# Fitting a minibinder to a helix of mobile mystery protein A

How does a small protein grip a helix whose surface mixes greasy and polar side chains? Burying hydrocarbon is favorable, but burying a polar group costs it its water. That was the problem posed by the amino-terminal helix of our target, bacterial mobile mystery protein A.

Target sequence: MNIVKKIAREQYKDLVDSVAKKLRTIQIPKEGWLSTTRNALGLSVAQLAGRMSVTRQDISKIERNELTGSVTLKTMQNIAEAMGCRFVYAIVPRNRVEDLLVERAKIIATRIVETTNKHMALEDQALSDKQISNEINRMQKEILQDIPSDFWNDEV

Starting 88-residue minibinder: SSPPLSPADERRLEELEDEVVYYYAKLTSDKEFSEEELERMLAELERLLREAEELARRTGNEELKIVVIVFKNLIFDVRTRIAEKRAQ

This is the structural model for those sequences.
């Protein structure tokens, strides 16, 4: 029961982390992937337009729209296929999914401990800086062991 | 959060959860598998998935829905490994 939920989360982390590892050093060309790939194949804009039964202006617009992010995933897939290529995409963290969870948990723990310490200070019971740091670390570990449903909420 | 299962359905859920743990441990180990071993695992996992899906659909049980997700992710992993072996 609880173990199955933990397995599901680890499976998702592993999937994302494996892609992140493969893509860590990829740089996106400034002219975009459509123009880069077309030029690598030696296809002109006119030839690609012919293969897709659209105008040259349509291809040029799609290539500009890639740069602005105004193109659909389906359009990227269709034009890649017209070039004999496969369109792939991913969303990846800079390193690991766990690193994002650890940083978020620290933000939450810090907010809770500092809010509590402000109230304790008003009662003349303030914690030392070292006690604050230790309490933040303890709470961060508790949060990561059982991530609450409101973990990503921005309120209070 | 879930309606109670019959005793038979509860036993089957427990068996499916044991299969989840078994295949997850197997696939996260350091062991390498031949393409033939992976194909056999794929066939068994697909059978277990169909059983879990039928039970989830019939009962509406939330834990079974998660079991279905885990089997789908195991199948994805095995299919990826098969594709990698065929590309070698």
């Amino acid at each position: 029961m609880n173990i199955v939920k933990k397995i599901a989360r680890e499976q998702y982390k592993d999937l994302v982390d494996s892609v992140a590892k493969k893509l860590r050093t990829i740089q996106i060309p400034k002219e975009g992937w459509l123009s880069t790939t077309r030029n690598a194949l030696g296809l002109s804009v006119a030839q690609l337009a012919g293969r897709m039964s659209v105008t040259r202006q349509d291809i040029s617009k799609i290539e500009r729209n890639e740069l602005t992010g105004s193109v659909t995933l389906k359009t990227m897939q269709n034009i890649a296929e017209a070039m004999g290529c496969r369109f792939v995409y991913a969303i990846v963290p800079r390193n690991r999914v766990e690193d994002l969870l650890v940083e978020r948990a620290k933000i939450i723990a810090t907010r809770i401990v500092e809010t509590t310490n402000k109230h304790m200070a008003l009662e003349d019971q303030a914690l030392s800086d070292k006690q604050i740091s230790n309490e933040i670390n303890r709470m961060q570990k508790e949060i990561l062991q059982d991530i609450p449903s409101d973990f990503w909420n921005d309120e209070v | 959060s879930s309606p109670p299962l019959s005793p038979a359905d509860e036993r089957r859920l427990e068996e499916l959860e044991d299969e989840v743990v078994y295949y997850y441990a197997k696939l996260t180990s350091d062991k390498e598998f031949s393409e033939e071993e992976l194909e056999r695992m794929l066939a068994e996992l697909e059978r277990l998935l169909r059983e879990a899906e039928e039970l989830a659909r019939r009962t509406g049980n939330e834990e079974l829905k998660i079991v279905v997700i885990v089997f789908k992710n195991l199948i994805f992993d095995v299919r990826t490994r098969i594709a990698e072996k065929r590309a070698q």

None of these binders was made or assayed; all structures and binding effects were computed.

## Binder helix 3 along the target helix

We begin with the starting design as the current lead, and a mutant combining Ile66→Val, Val67→Ala and Val70→Ser. Ile66 had rested on target Val4 and Lys5, and Val67 on Val4. Val70 had covered Ile7, Ala8 and Gln11, with a backbone hydrogen bond to Gln11. For this variant, predicted binding deteriorated. Val66 kept its partners, but Ala67 only grazed Val4, Ser70 retained just the backbone bond, and binder Asn73 lost its hydrogen bond to Gln11. Shrinking these neighbors together probably removed too much packing.

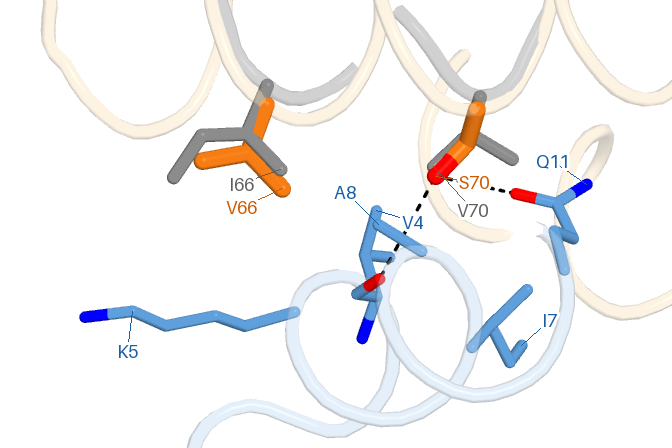
Val70→Ser and Ile66→Val beside target Val4, Lys5, Ile7, Ala8 and Gln11, with old side chains gray, new ones orange and target residues blue. Here and below, any dashes link polar atoms that lie close in one sampled model; the text goes by what most predictions agree on, which may be fewer bonds.

Ile66→Arg and Val70→Trp revisited that patch, together with Glu84→Asp, where the glutamate had brushed target Lys22. This binder was predicted to underperform the current lead badly. No reliable pose emerged; the bulky newcomers may have crowded the target helix.

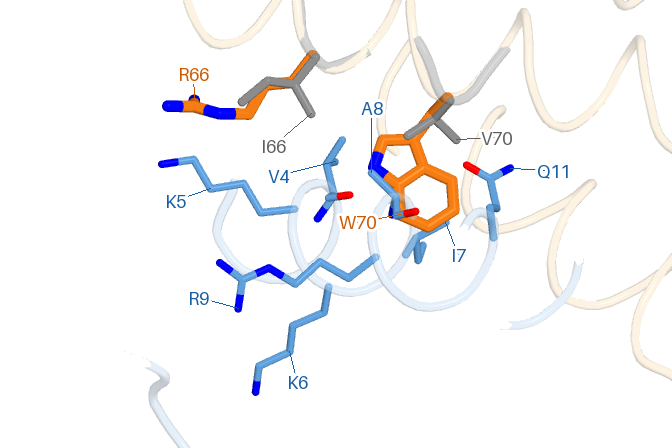
Val70→Trp and Ile66→Arg, overlaid on the earlier pose, near target Val4, Lys5, Ile7, Ala8 and Gln11.

Next came Glu17→Leu, Glu63→Ser and Val70→Asn. Like Val70, Glu17 had touched the target, at Val4, whereas Glu63 had no lasting partner. These replacements sharply decreased predicted affinity. The complex could not be placed with confidence, so the cause remained uncertain, though an amide might fit poorly beside Ile7 and Ala8.

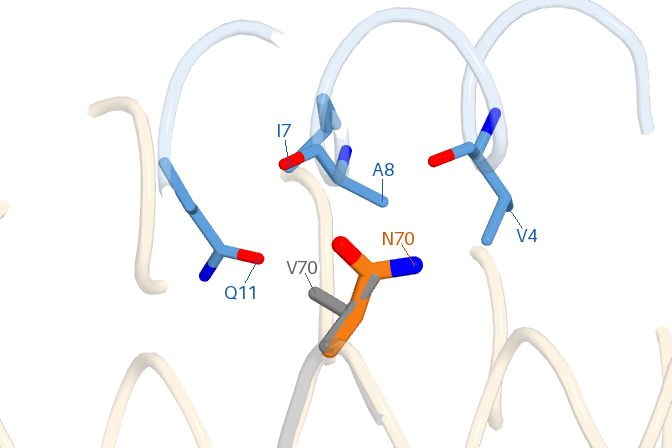
Val70→Asn, overlaid on the earlier pose, with target Val4, Ile7, Ala8 and Gln11.

## The target's amino terminus and Ile7

Glu17→Met and Glu63→Gln again altered the Val4 contact and the unengaged glutamate. Modelled binding persisted essentially unchanged. Met17 still lay on Val4, and Gln63 reached target Met1. Position 17 apparently could do without its charge, given a similarly long, flexible chain.

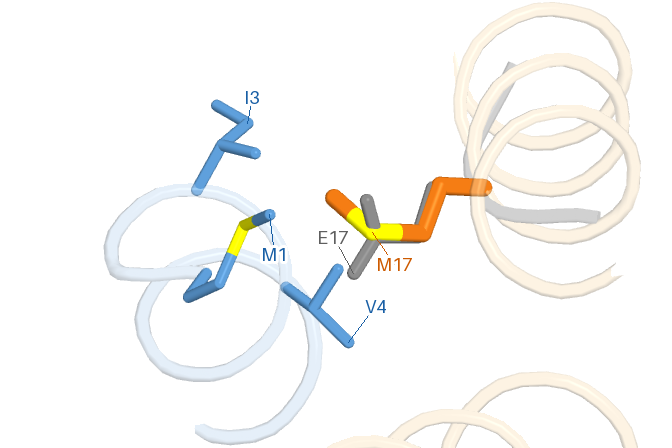
Glu17→Met beside target Met1, Ile3 and Val4.

Another mutant joined Glu63→Arg to Val20→Tyr and Tyr24→Ala. Val20 and Tyr24 had both leaned on target Ile7, the tyrosine also on Gln11. This binder fell far below the current lead in the prediction. It had no dependable pose; moving the ring may have crowded one spot and hollowed out another.

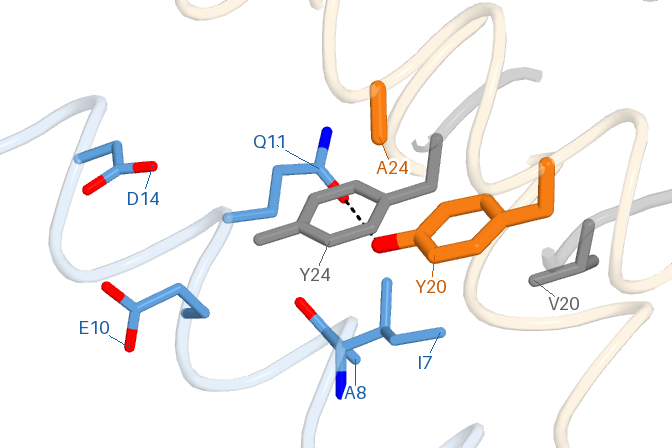
Val20→Tyr and Tyr24→Ala with target Ile7, Ala8, Glu10, Gln11 and Asp14.

## Around target Gln11

Glu63→Ile was paired with Leu74→Ser. The glutamate had been unengaged, and the leucine had only skimmed target Gln11. The pair increased predicted affinity, and this mutant became the current lead. Ile63 lightly touched Asn2, and Ser74 hydrogen-bonded to Gln11, while binder Asn73 lost its own bond there and gained packing on Tyr12. The hydroxyl plausibly suited Gln11's amide, although either replacement could have contributed.

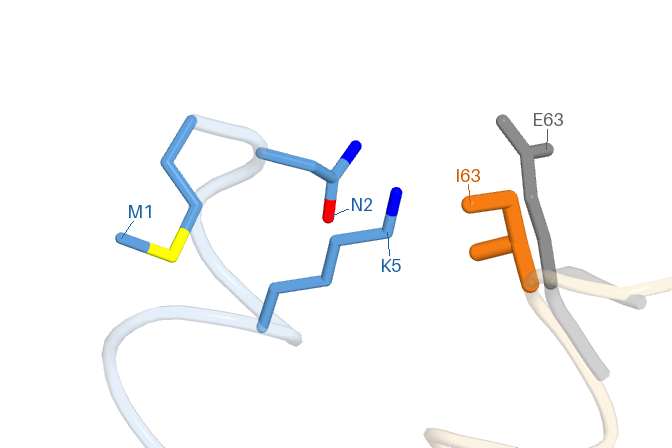
Glu63→Ile near target Met1, Asn2 and Lys5.

Onto that lead went Arg47→Ala, Val70→Ser and Asn73→Leu. Arg47, in helix 2, had no steady target contact; Val70 had spanned Ile7, Ala8 and Gln11, and Asn73 had lain against Gln11 and Tyr12. Predicted binding improved, and all three were carried forward. Ala47 stayed clear of the target. Ser70 added a hydrogen bond to Gln11 alongside the backbone one, and Leu73 offered hydrocarbon to Gln11 and Tyr12. Binder Val20 also settled onto Val4, and Val21 onto Ile7. Recall that Ser70 had fared poorly in different company, so its value probably depended on its neighbors.

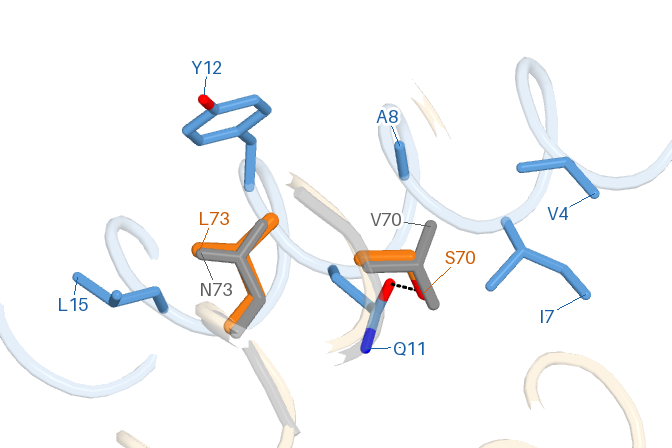
Val70→Ser and Asn73→Leu with target Ile7, Ala8, Gln11, Tyr12 and Leu15.

## Binder helix 1 and its helix 3 neighbors

Val20→Ile, Val21→Phe and Leu73→Gln replaced the valines on target Val4 and Ile7 and the leucine on Gln11 and Tyr12. This binder was expected to trail the current lead by a wide margin. No convincing pose was found. Crowding near Ile7, lost hydrophobic character at 73, or both could have been responsible.

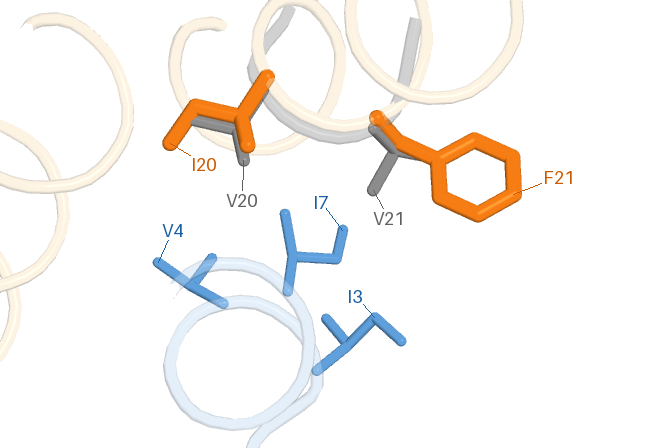
Val20→Ile and Val21→Phe, overlaid on the earlier pose, beside target Ile3, Val4 and Ile7.

Val21→Thr, Ile66→Val and Ser74→Lys changed the residues meeting, respectively, target Ile7, the Val4 and Lys5 pair, and Gln11. Together they decreased computed affinity. Thr21 scarcely reached Ile7, Val66 kept its partners, and Lys74 both bonded to and packed on Gln11. Since that hydrogen bond survived, thinner hydrophobic packing was a plausible cause.

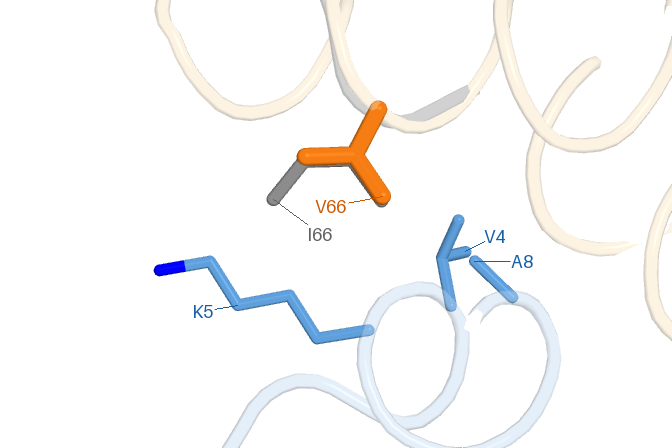
Ile66→Val against target Val4, Lys5 and Ala8.

Tyr24→Phe and Ile69→Val removed a hydroxyl and a methylene. Tyr24 had covered target Ile7, Glu10 and Gln11, and Ile69 had touched Tyr12. For this variant, predicted binding stayed about the same, and the lead was retained. Both new residues kept those contacts, suggesting that the ring at 24 mattered more than its hydroxyl.

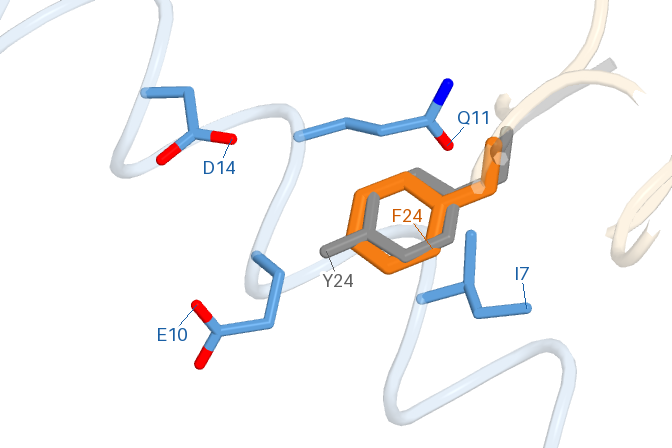
Tyr24→Phe with target Ile7, Glu10, Gln11 and Asp14.

## Target Tyr12 and the flanks of the site

Then came Glu17→Gly, Thr28→Arg and Leu73→Asn. Glu17 had rested on target Val4, Thr28 had grazed Asp14, and Leu73 had covered Gln11 and Tyr12. This binder greatly underperformed the current lead in the model. Arg28 formed a salt bridge with Asp14, and Asn73 kept the leucine's partners, but Gly17 nearly lost Val4, and binder Val67 left it altogether. The new charge pair probably could not offset poorer packing and a glycine within a helix.

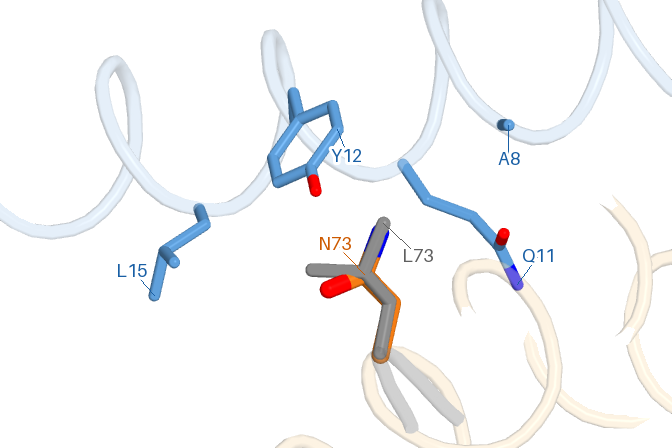
Leu73→Asn with target Ala8, Gln11, Tyr12 and Leu15.

Ile69→Leu and Leu73→Phe altered two residues on target Tyr12, the latter also on Gln11. These replacements lowered predicted affinity. The partners were unchanged, so contacts did not explain the loss; side-chain shape may have mattered.

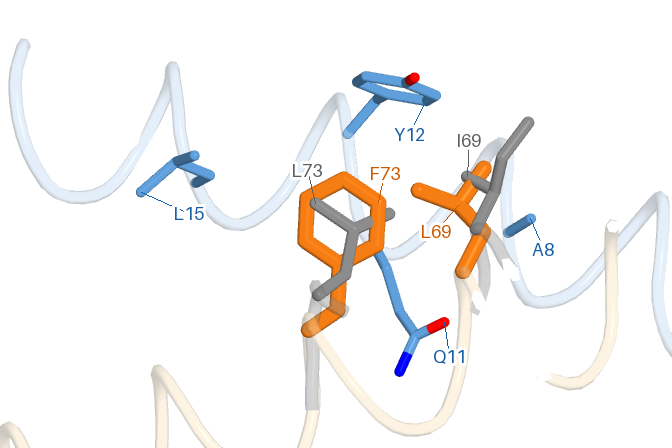
Leu73→Phe and Ile69→Leu beside target Ala8, Gln11, Tyr12 and Leu15.

## From target Val4 to Leu15

Glu17→Asp, Tyr24→Phe and Ser74→Ala altered the Val4 contact, the ring over Ile7, Glu10 and Gln11, and a hydroxyl bonded to Gln11. Predicted binding deteriorated severely, leaving no trustworthy pose. Because Phe24 had been tolerated earlier, suspicion fell on the shortened chain at 17 or the missing hydroxyl at 74.

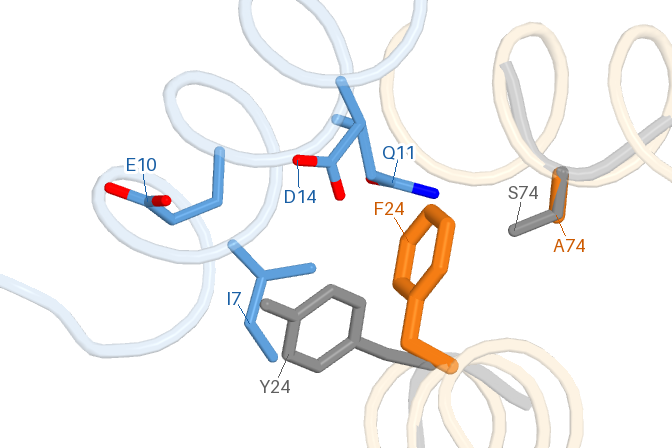
Tyr24→Phe and Ser74→Ala, overlaid on the earlier pose, near target Ile7, Glu10, Gln11 and Asp14.

Consider Arg11→Lys, Ile63→Asp and Ser70→Val. Binder Arg11 had no steady partner, Ile63 had rested on target Asn2, and Ser70 had hydrogen-bonded to Gln11. This binder was predicted to fall short of the current lead. Lys11 remained unengaged, and Asp63 shifted to Met1. Val70 regained Ile7 and Ala8 but kept only the backbone bond, while binder Val21 and Val67 lost their contacts. In this setting, serine may have allowed a closer fit.

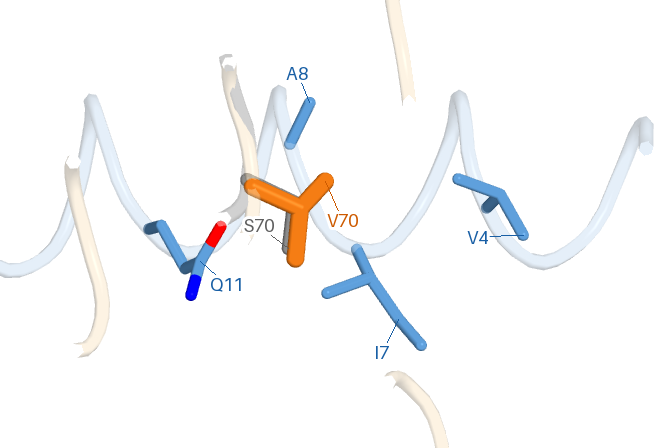
Ser70→Val with target Val4, Ile7, Ala8 and Gln11.

Glu17→Ala, Leu73→Gln and Phe76→His replaced residues lying, respectively, on target Val4, on Gln11 and Tyr12, and on Leu15. The combination greatly decreased predicted affinity. Gln73 and His76 kept those partners, but Ala17 moved to Met1, and binder Val20 lost Val4. Polar groups probably made poor covers for Tyr12 and Leu15, though the shift at Val4 could also have counted.

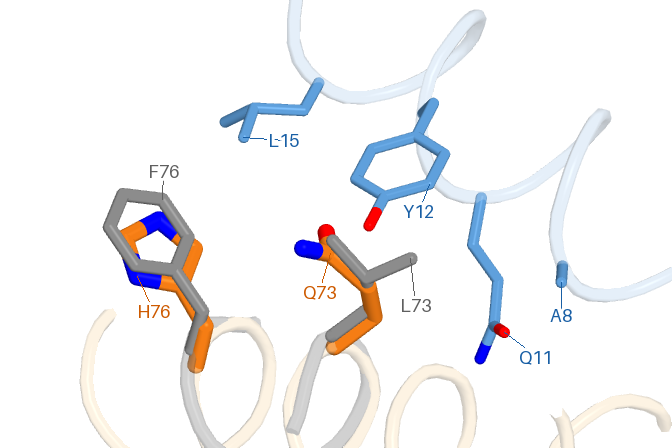
Leu73→Gln and Phe76→His with target Ala8, Gln11, Tyr12 and Leu15.

## What this target wants

The best design carried Arg47→Ala, Glu63→Ile, Val70→Ser, Asn73→Leu and Leu74→Ser. It was predicted to bind far better than the start, with a confidently modelled interface.

Its sequence: SSPPLSPADERRLEELEDEVVYYYAKLTSDKEFSEEELERMLAELEALLREAEELARRTGNEILKIVVISFKLSIFDVRTRIAEKRAQ

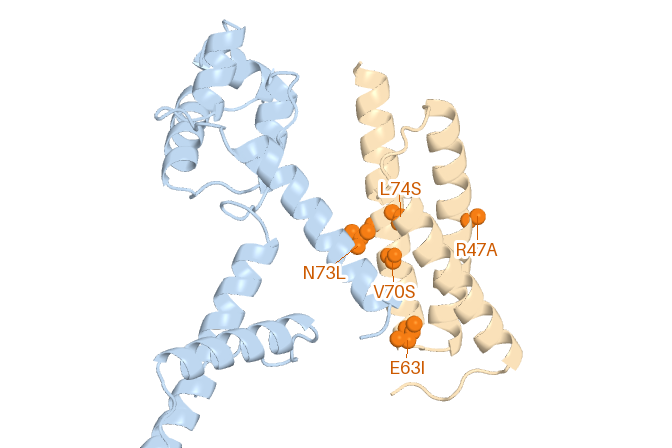
The whole final complex, target pale blue and binder pale orange, with side chains that differ from the start as orange spheres.

The predictions favored small hydroxyls facing target Gln11, from binder Ser70 and Ser74, surrounded by close hydrophobic packing. Binder Val20, Val21, Ile66 and Val67 covered the patch around target Val4 and Ile7, helped by a long chain at 17 and an aromatic ring at 24. Binder Leu73 and isoleucine or valine at 69 suited Tyr12, and Phe76 suited Leu15. At the edges, binder Ile63 touched Asn2, and Glu84 formed a salt bridge with Lys22.

The predictions disfavored mutants with large rings at 20, 21, 70 or 73, short side chains at 17, trimmed ones at 66 and 67, or polar substitutes for Leu73 and Phe76. Since replacements always came in groups, these preferences are inferences about combinations, and each may depend on its neighbors.